# Antibody Fv mutations at the interface with a Breznakia recombinase

Target, a DNA invertase Pin-like site-specific DNA recombinase from Breznakia (possibly a single domain): MTKIKFIAVYTHEGNGTNHLTDHEDCYAFLGAYELKYGTKNYAEKDIESEEKPQLLDLQYDMRDGLVSLVVVSELSRLATTKTELKNYLNIFKENNIGLVSLKEKIEIDFEDSIKQ

Starting antibody Fv: VH: QVQLVQSGAEVKKPGASVKVSCKASGYTFTSSDITWVRQAPGQGLEWMGWILPDYGLANYAQRLQGRVTMTTDTSTSTAYMELRSLRSDDTAVYYCARLPPAPNDDNPDYFDPWGQGTLVTVSS VL: DIQMTQSPSSLSASVGDRVTITCRASQSISNYLNWYQQKPGKAPKLLISAASSLQSGVPSRFSGSGSGTDFTLTISSLQPDDFATYYCQQDNVDSDTFGQGTKLEIK

The predicted pose of the binder on its target:
Amino acid sequence: MTKIKFIAVYTHEGNGTNHLTDHEDCYAFLGAYELKYGTKNYAEKDIESEEKPQLLDLQYDMRDGLVSLVVVSELSRLATTKTELKNYLNIFKENNIGLVSLKEKIEIDFEDSIKQ
Amino acid sequence: QVQLVQSGAEVKKPGASVKVSCKASGYTFTSSDITWVRQAPGQGLEWMGWILPDYGLANYAQRLQGRVTMTTDTSTSTAYMELRSLRSDDTAVYYCARLPPAPNDDNPDYFDPWGQGTLVTVSS
Amino acid sequence: DIQMTQSPSSLSASVGDRVTITCRASQSISNYLNWYQQKPGKAPKLLISAASSLQSGVPSRFSGSGSGTDFTLTISSLQPDDFATYYCQQDNVDSDTFGQGTKLEIK
Repeated sequence: MTKIKFIAVYTHEGNGTNHLTDHEDCYAFLGAYELKYGTKNYAEKDIESEEKPQLLDLQYDMRDGLVSLVVVSELSRLATTKTELKNYLNIFKENNIGLVSLKEKIEIDFEDSIKQ
Repeated sequence: QVQLVQSGAEVKKPGASVKVSCKASGYTFTSSDITWVRQAPGQGLEWMGWILPDYGLANYAQRLQGRVTMTTDTSTSTAYMELRSLRSDDTAVYYCARLPPAPNDDNPDYFDPWGQGTLVTVSS
Repeated sequence: DIQMTQSPSSLSASVGDRVTITCRASQSISNYLNWYQQKPGKAPKLLISAASSLQSGVPSRFSGSGSGTDFTLTISSLQPDDFATYYCQQDNVDSDTFGQGTKLEIK
């Protein structure tokens, strides 16, 4: 059975006024792809907390096969260290999930992952 | 036993490009990132960027974005750093390194997480 | 980007002195801070990882402390082999940024 997947947009929005440009920048990048493939927004509101509940929800959805692509404004939204980043990249690889990070101009399996 | 061995010194003119190689041995090449750092004469260490060999994922220092490309060849366990549009202030010793240092299954005292350095001189 | 500021930029000291070098990050980096020693014409050598973990083969007179934004490298009794330049370095996905260095010279 073919699963219907969506593009995950993961943002840090602070107390509702900080990092608002994450959301705007990520959706501006997606453009028409948003309508064609569907999206789910994971917005962290308390960016100083170590808990990151939206990132945990995203991990659950990735492992459940619901996500085709993760879009972030910069790599530091996902991870502070390179070791931590590699852990996420392993999850992406294991689940055939692409990555876009705008600041670094990174696109890993972008169009291939969403066309599944 | 872990080694990073770099290509030899180069002399370049402004506007040229240079590609420095870094051959790794004594560990699984894809298990660690490779970081490139340079040091101009009499100056401090300047981070240039890193690459994850298993993903081909590179991240560059903002001031070098557009002029630098980092690549790997996993079949030869070799990392490459190419710097284009060279200027005289690009004269430096260029290092490859494993940063932060990763655990090695072998004796850590054999660990040398830095290459020997490659002098690149840019002069007219 | 996170900026790393070392203090002092240079230091003169005598054999046997206690030496303290500090590093301040512009934002919290937890304990993801390394210390390197570099001698002229040589690649840097890792002394301390994770703010306080002494690397194998590094003399016990070296120690590191701190977390968050403020970090310290201490040499308890300076030896002739310790005259070098010292760098702090952060492990960060955005950059592996180095402090500007602290040159430790013989007095």

The target site centred on a helical stretch from K82 to N90, flanked by L75, S76, the A79–T81 loop and a loop and strand spanning K103 to I108. Residues are numbered sequentially along each chain, not by an antibody scheme. All structures and effects on binding were computed, reflecting how a structure prediction model judged the interface, and none was measured.

## CDR-H2 and the hydrophobic patch

Compared with the starting Fv, the first running best, the design carrying heavy-chain Y55→T showed a predicted loss of affinity. The tyrosine had packed against target L89 and hydrogen-bonded to N90, whereas threonine only grazed I108. The short side chain probably could not cover the helix as the ring had.

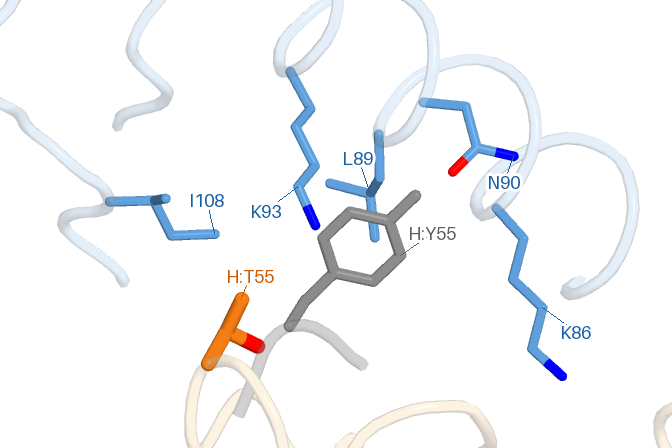
Heavy-chain Y55→T near target K86, L89, N90 and I108, with the old side chain gray, the new one orange and target residues blue. Only one of the repeated predictions is pictured each time, with dashes for its possible hydrogen bonds; the description keeps to bonds found in a majority of the models.

Heavy-chain A58→S was evaluated next and was predicted to bind about as strongly as the running best. Both side chains only brushed target I106, leaving the added hydroxyl little to do. Heavy-chain Y55 gained packing against target K86, but the mutation was not kept.

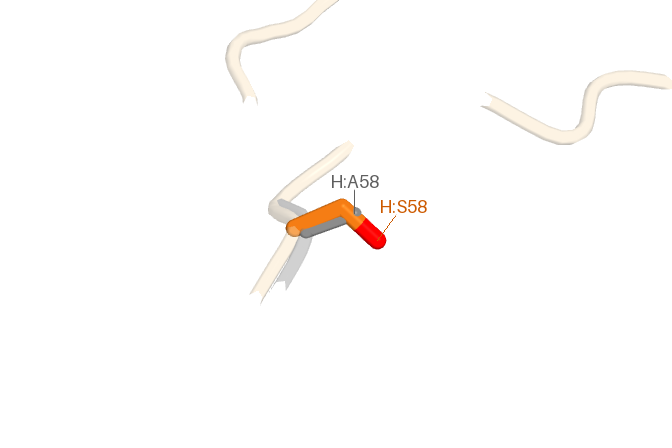
Heavy-chain A58→S, with no target residue close enough to be drawn.

The heavy-chain L57→F variant was expected to bind less strongly. Leucine had spanned target L89, I106 and I108, while phenylalanine kept the isoleucines and lost L89. A branched aliphatic side chain apparently fitted between helix and strand better than a flat ring.

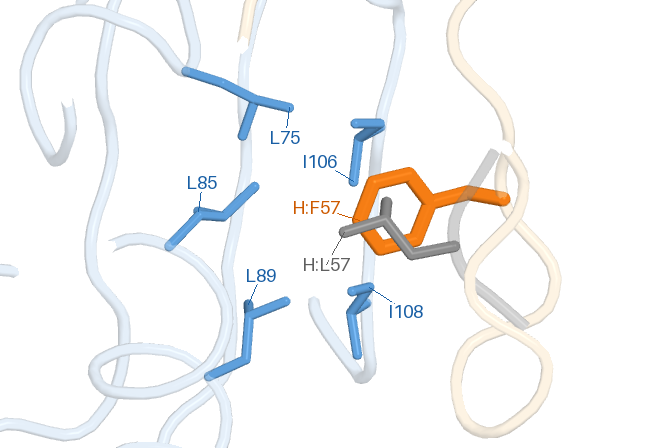
Heavy-chain L57→F among target L75, L85, L89, I106 and I108.

## Around target T81 and K82

Relative to the running best, light-chain Y32→Q produced essentially no change in predicted affinity. Packing against target T81 dwindled to a marginal contact, suggesting that this ring contributed little.

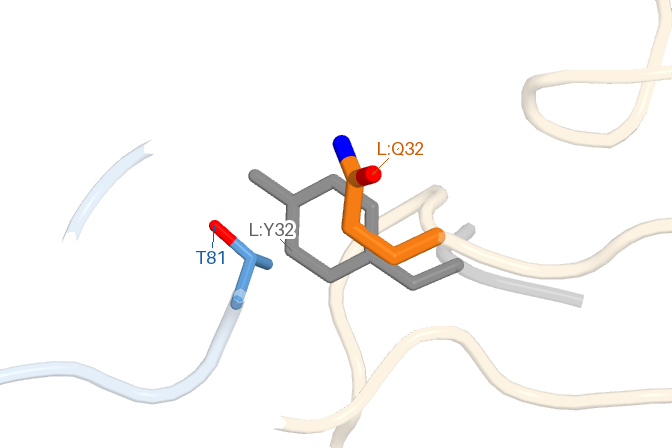
Light-chain Y32→Q beside target T81.

A design combining heavy-chain S31→M and W50→N with light-chain D96→N was predicted to bind far more weakly. Originally, S31 had made a backbone hydrogen bond to target K86, W50 had packed against target L75, K82 and L85, and D96 had formed a salt bridge with K82. The variant could not be placed reliably on the target. Losing both a large nonpolar surface and a charge pair was a plausible cause, although no mutation was isolated.

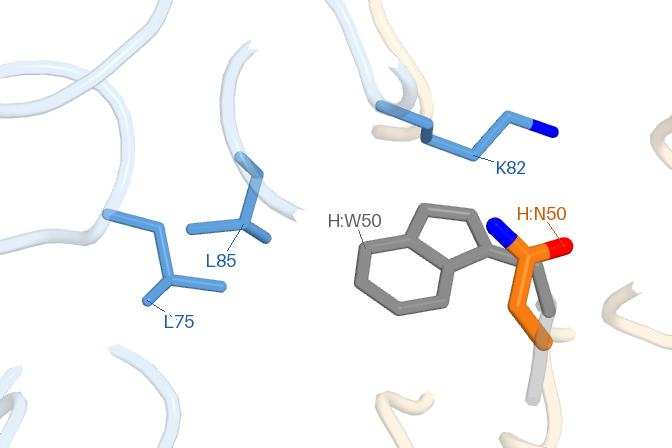
Heavy-chain W50→N near target L75, K82 and L85, with the variant laid onto the earlier design's pose.

The light-chain D94→V variant was expected to bind about as strongly as the running best. Valine removed a negative charge near target E74 and E104 and lightly touched S76. Relieving that repulsion seemed insufficient by itself.

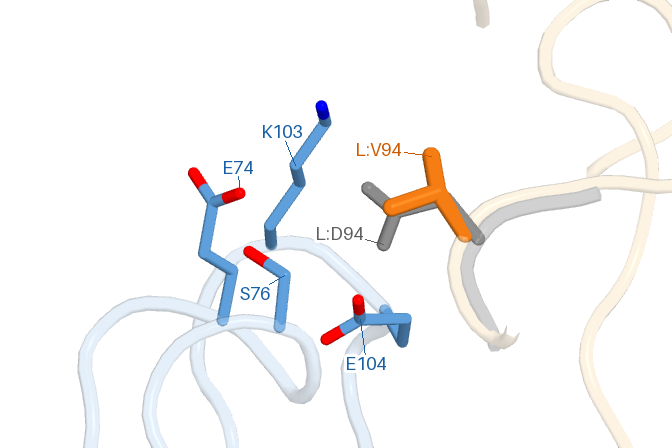
Light-chain D94→V near target E74, S76, K103 and E104.

Together, heavy-chain W50→T and P100→D and light-chain D91→W lowered predicted affinity. Threonine scarcely reached target K82 and abandoned L75 and L85. D100 grazed target K86, and W91 packed against T81 as the aspartate had. New salt bridges, from heavy-chain D33 to target K86 and light-chain D94 to target K103, did not compensate. The missing W50 ring was again a likely but unproven cause.

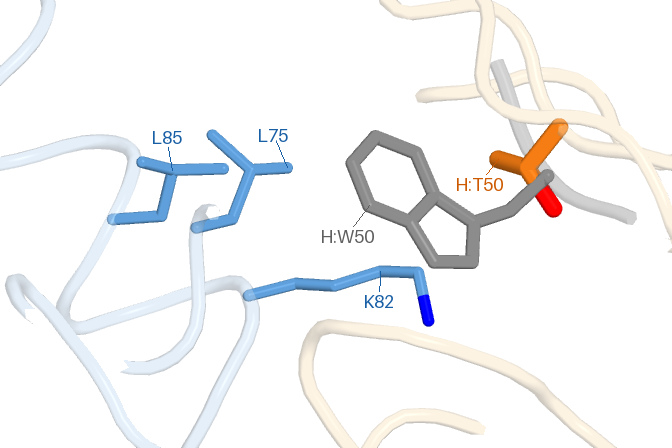
Heavy-chain W50→T beside target L75, K82 and L85.

## The helix face and the CDR3 loops

Heavy-chain Y55→F and P100→A with light-chain D91→S gave a design predicted to match the running best. Phenylalanine lost the hydrogen bond to target N90 but packed against K86, L89 and N90, suggesting that the ring mattered more than the hydroxyl. Position 100 had no stable contact in either form, and S91 traded packing on target T81 for a hydrogen bond to K82. The starting Fv remained the running best.

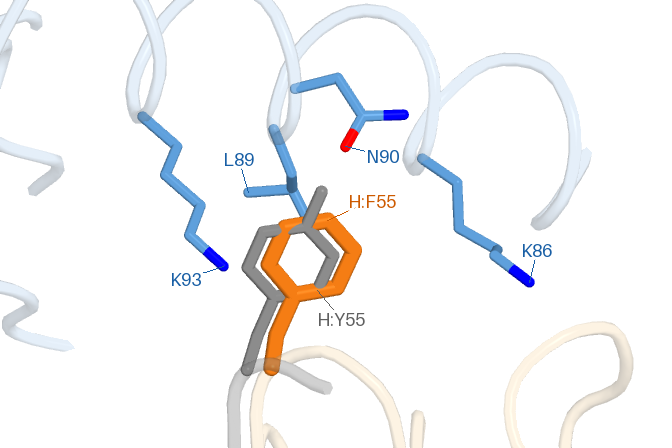
Heavy-chain Y55→F near target K86, L89, N90 and K93.

The light-chain V93→Y variant was expected to bind less strongly. Valine had packed against target L75, S76, T80 and L85 while its backbone hydrogen-bonded to that of T80. Tyrosine reached T81 but lost S76 and the backbone bond, perhaps because its bulk pushed the loops out of register.

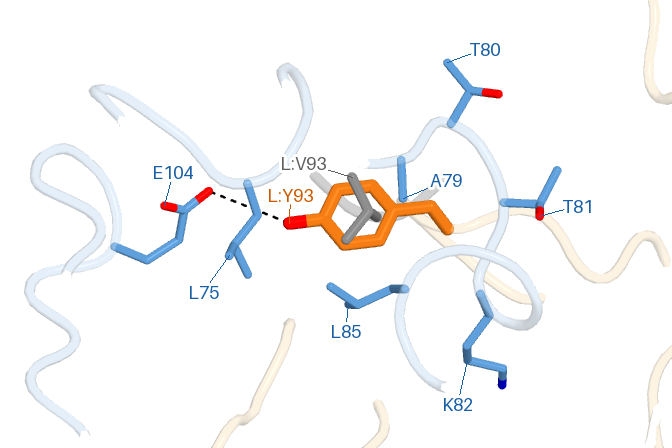
Light-chain V93→Y among target L75, A79, T80, T81, K82 and L85.

The design carrying heavy-chain Y55→F and D109→E with light-chain D94→A showed a predicted gain in affinity and became the running best. F55 again packed against target K86, L89 and N90, and A94 removed the charge near target E74 and E104. Position 109 had no persistent contact before or after. Because related changes at 55 and 94 had appeared in neutral designs, the contacts did not reveal the source of the gain.

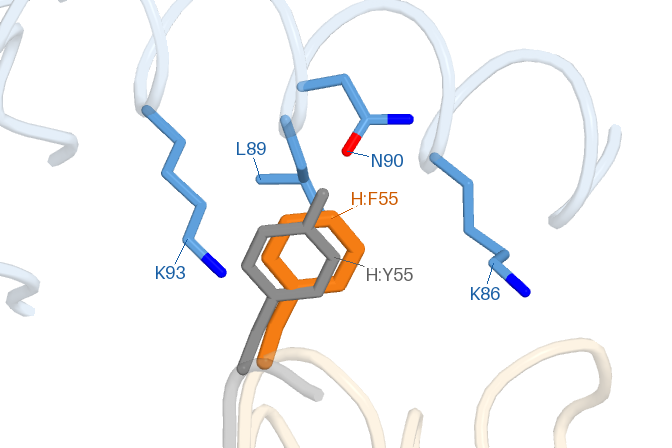
Heavy-chain Y55→F against target K86, L89, N90 and K93.

Heavy-chain D106→G, made on this new background, was predicted to bind about as strongly and was not kept. Neither residue engaged the target consistently, so the acidic side chain appeared dispensable.

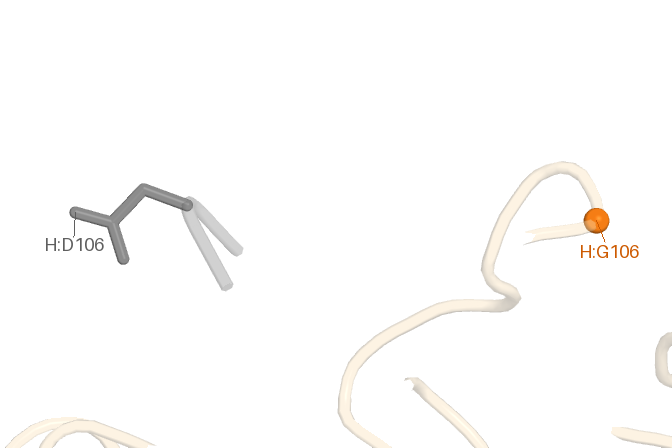
Heavy-chain D106→G, with the old binder laid onto the new pose and no target residue close enough to be drawn.

The variant with heavy-chain F55→H, L57→R and A102→V was expected to bind far less strongly. F55 and L57 had jointly covered target L89 and its neighbours, while A102 had only skimmed target T81 and T83. No reliable binding pose emerged. Polar and charged groups probably suited the hydrophobic patch poorly, though the individual effects were unresolved.

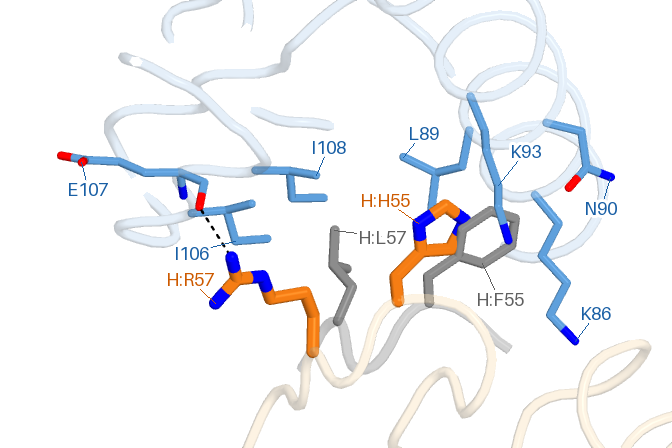
Heavy-chain F55→H and L57→R near target K86, L89, N90, I106 and I108.

## The surroundings of target K82 and K86

Heavy-chain D33→T raised predicted affinity over the running best and was carried forward. Threonine still packed against target K82 but gave up the salt bridge. Light-chain N92 gained a backbone hydrogen bond to K82, and light-chain V93 exchanged target S76 for A79 and T81. With light-chain D96 already pairing with the lysine, another carboxylate at position 33 may have cost more to bury than it returned.

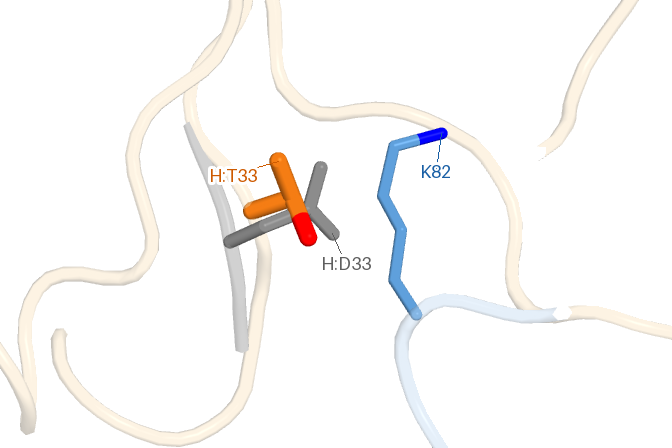
Heavy-chain D33→T beside target K82.

Heavy-chain L99→I was then evaluated. It was predicted to bind more strongly and became the running best. Isoleucine packed against target K82, which leucine had hardly reached, while heavy-chain T33 lost that contact. Heavy-chain A102 and D105 gained backbone hydrogen bonds to target T83 and T81, respectively, although D105 also approached the like-charged target E84. The β-branched side chain may have seated CDR-H3 more closely against the site.

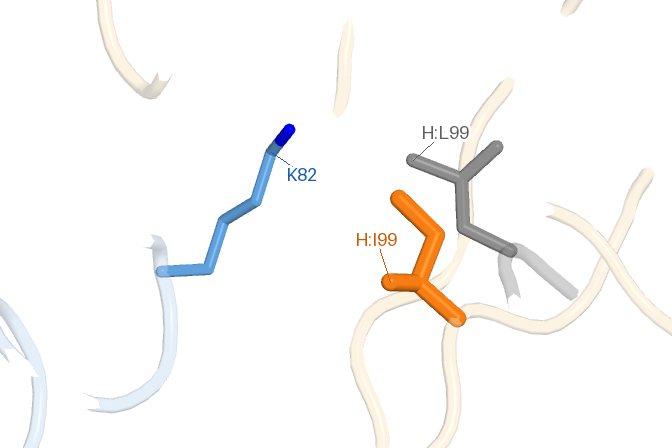
Heavy-chain L99→I beside target K82.

The variant combining heavy-chain S32→Y and D54→K with light-chain N92→S was expected to bind less strongly. Y32 lost the serine's faint contact with target K86, and K54 replaced a salt bridge to K86 with a hydrogen bond to target N90. S92 retained the backbone bond to target K82, but the I99 packing and the A102 and D105 backbone bonds disappeared. Charge reversal beside K86 was a plausible cause, though not tested alone.

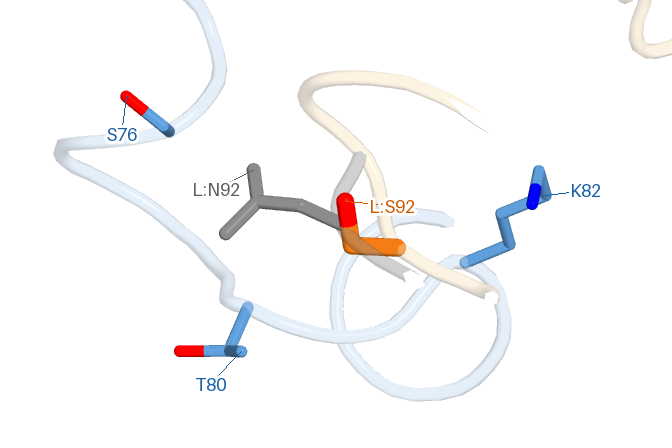
Light-chain N92→S near target S76, T80 and K82.

## The complete interface

The best design carried heavy-chain D33→T, Y55→F, L99→I and D109→E and light-chain D94→A. It was predicted to bind far more strongly than the starting Fv, with a confidently modelled interface. In this complex, heavy-chain E109 packed against target T81 and K82 and hydrogen-bonded to K82 and T83, contacts not evident when it was introduced.

Final Fv: VH: QVQLVQSGAEVKKPGASVKVSCKASGYTFTSSTITWVRQAPGQGLEWMGWILPDFGLANYAQRLQGRVTMTTDTSTSTAYMELRSLRSDDTAVYYCARIPPAPNDDNPEYFDPWGQGTLVTVSS VL: DIQMTQSPSSLSASVGDRVTITCRASQSISNYLNWYQQKPGKAPKLLISAASSLQSGVPSRFSGSGSGTDFTLTISSLQPDDFATYYCQQDNVASDTFGQGTKLEIK

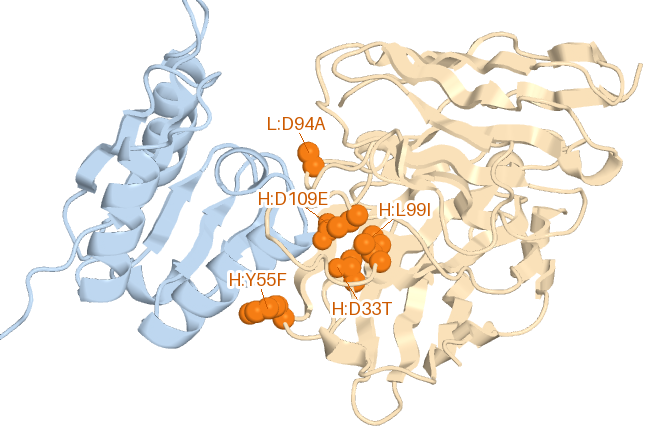
The whole final complex, with the target pale blue, the binder pale orange and side chains that differ from the start shown as orange spheres.

The predictions favored nonpolar cover for the target's hydrophobic surface: tryptophan at heavy-chain 50 over L75 and L85, phenylalanine or tyrosine at heavy-chain 55 over L89, and leucine at heavy-chain 57 across L89, I106 and I108. Compact valine at light-chain 93 suited backbone pairing with target T80. Around target K82, they favored neutral threonine at heavy-chain 33 and isoleucine at heavy-chain 99, with light-chain D91 and D96 supplying the salt bridges. Heavy-chain D54 paired with target K86.

They disfavored bulky rings at heavy-chain 57 and light-chain 93 and a short side chain at heavy-chain 55. Less certainly, since these mutations came in combination, they also argued against shrinking heavy-chain W50, neutralizing light-chain D96, or placing positive charge at heavy-chain 54 or 57.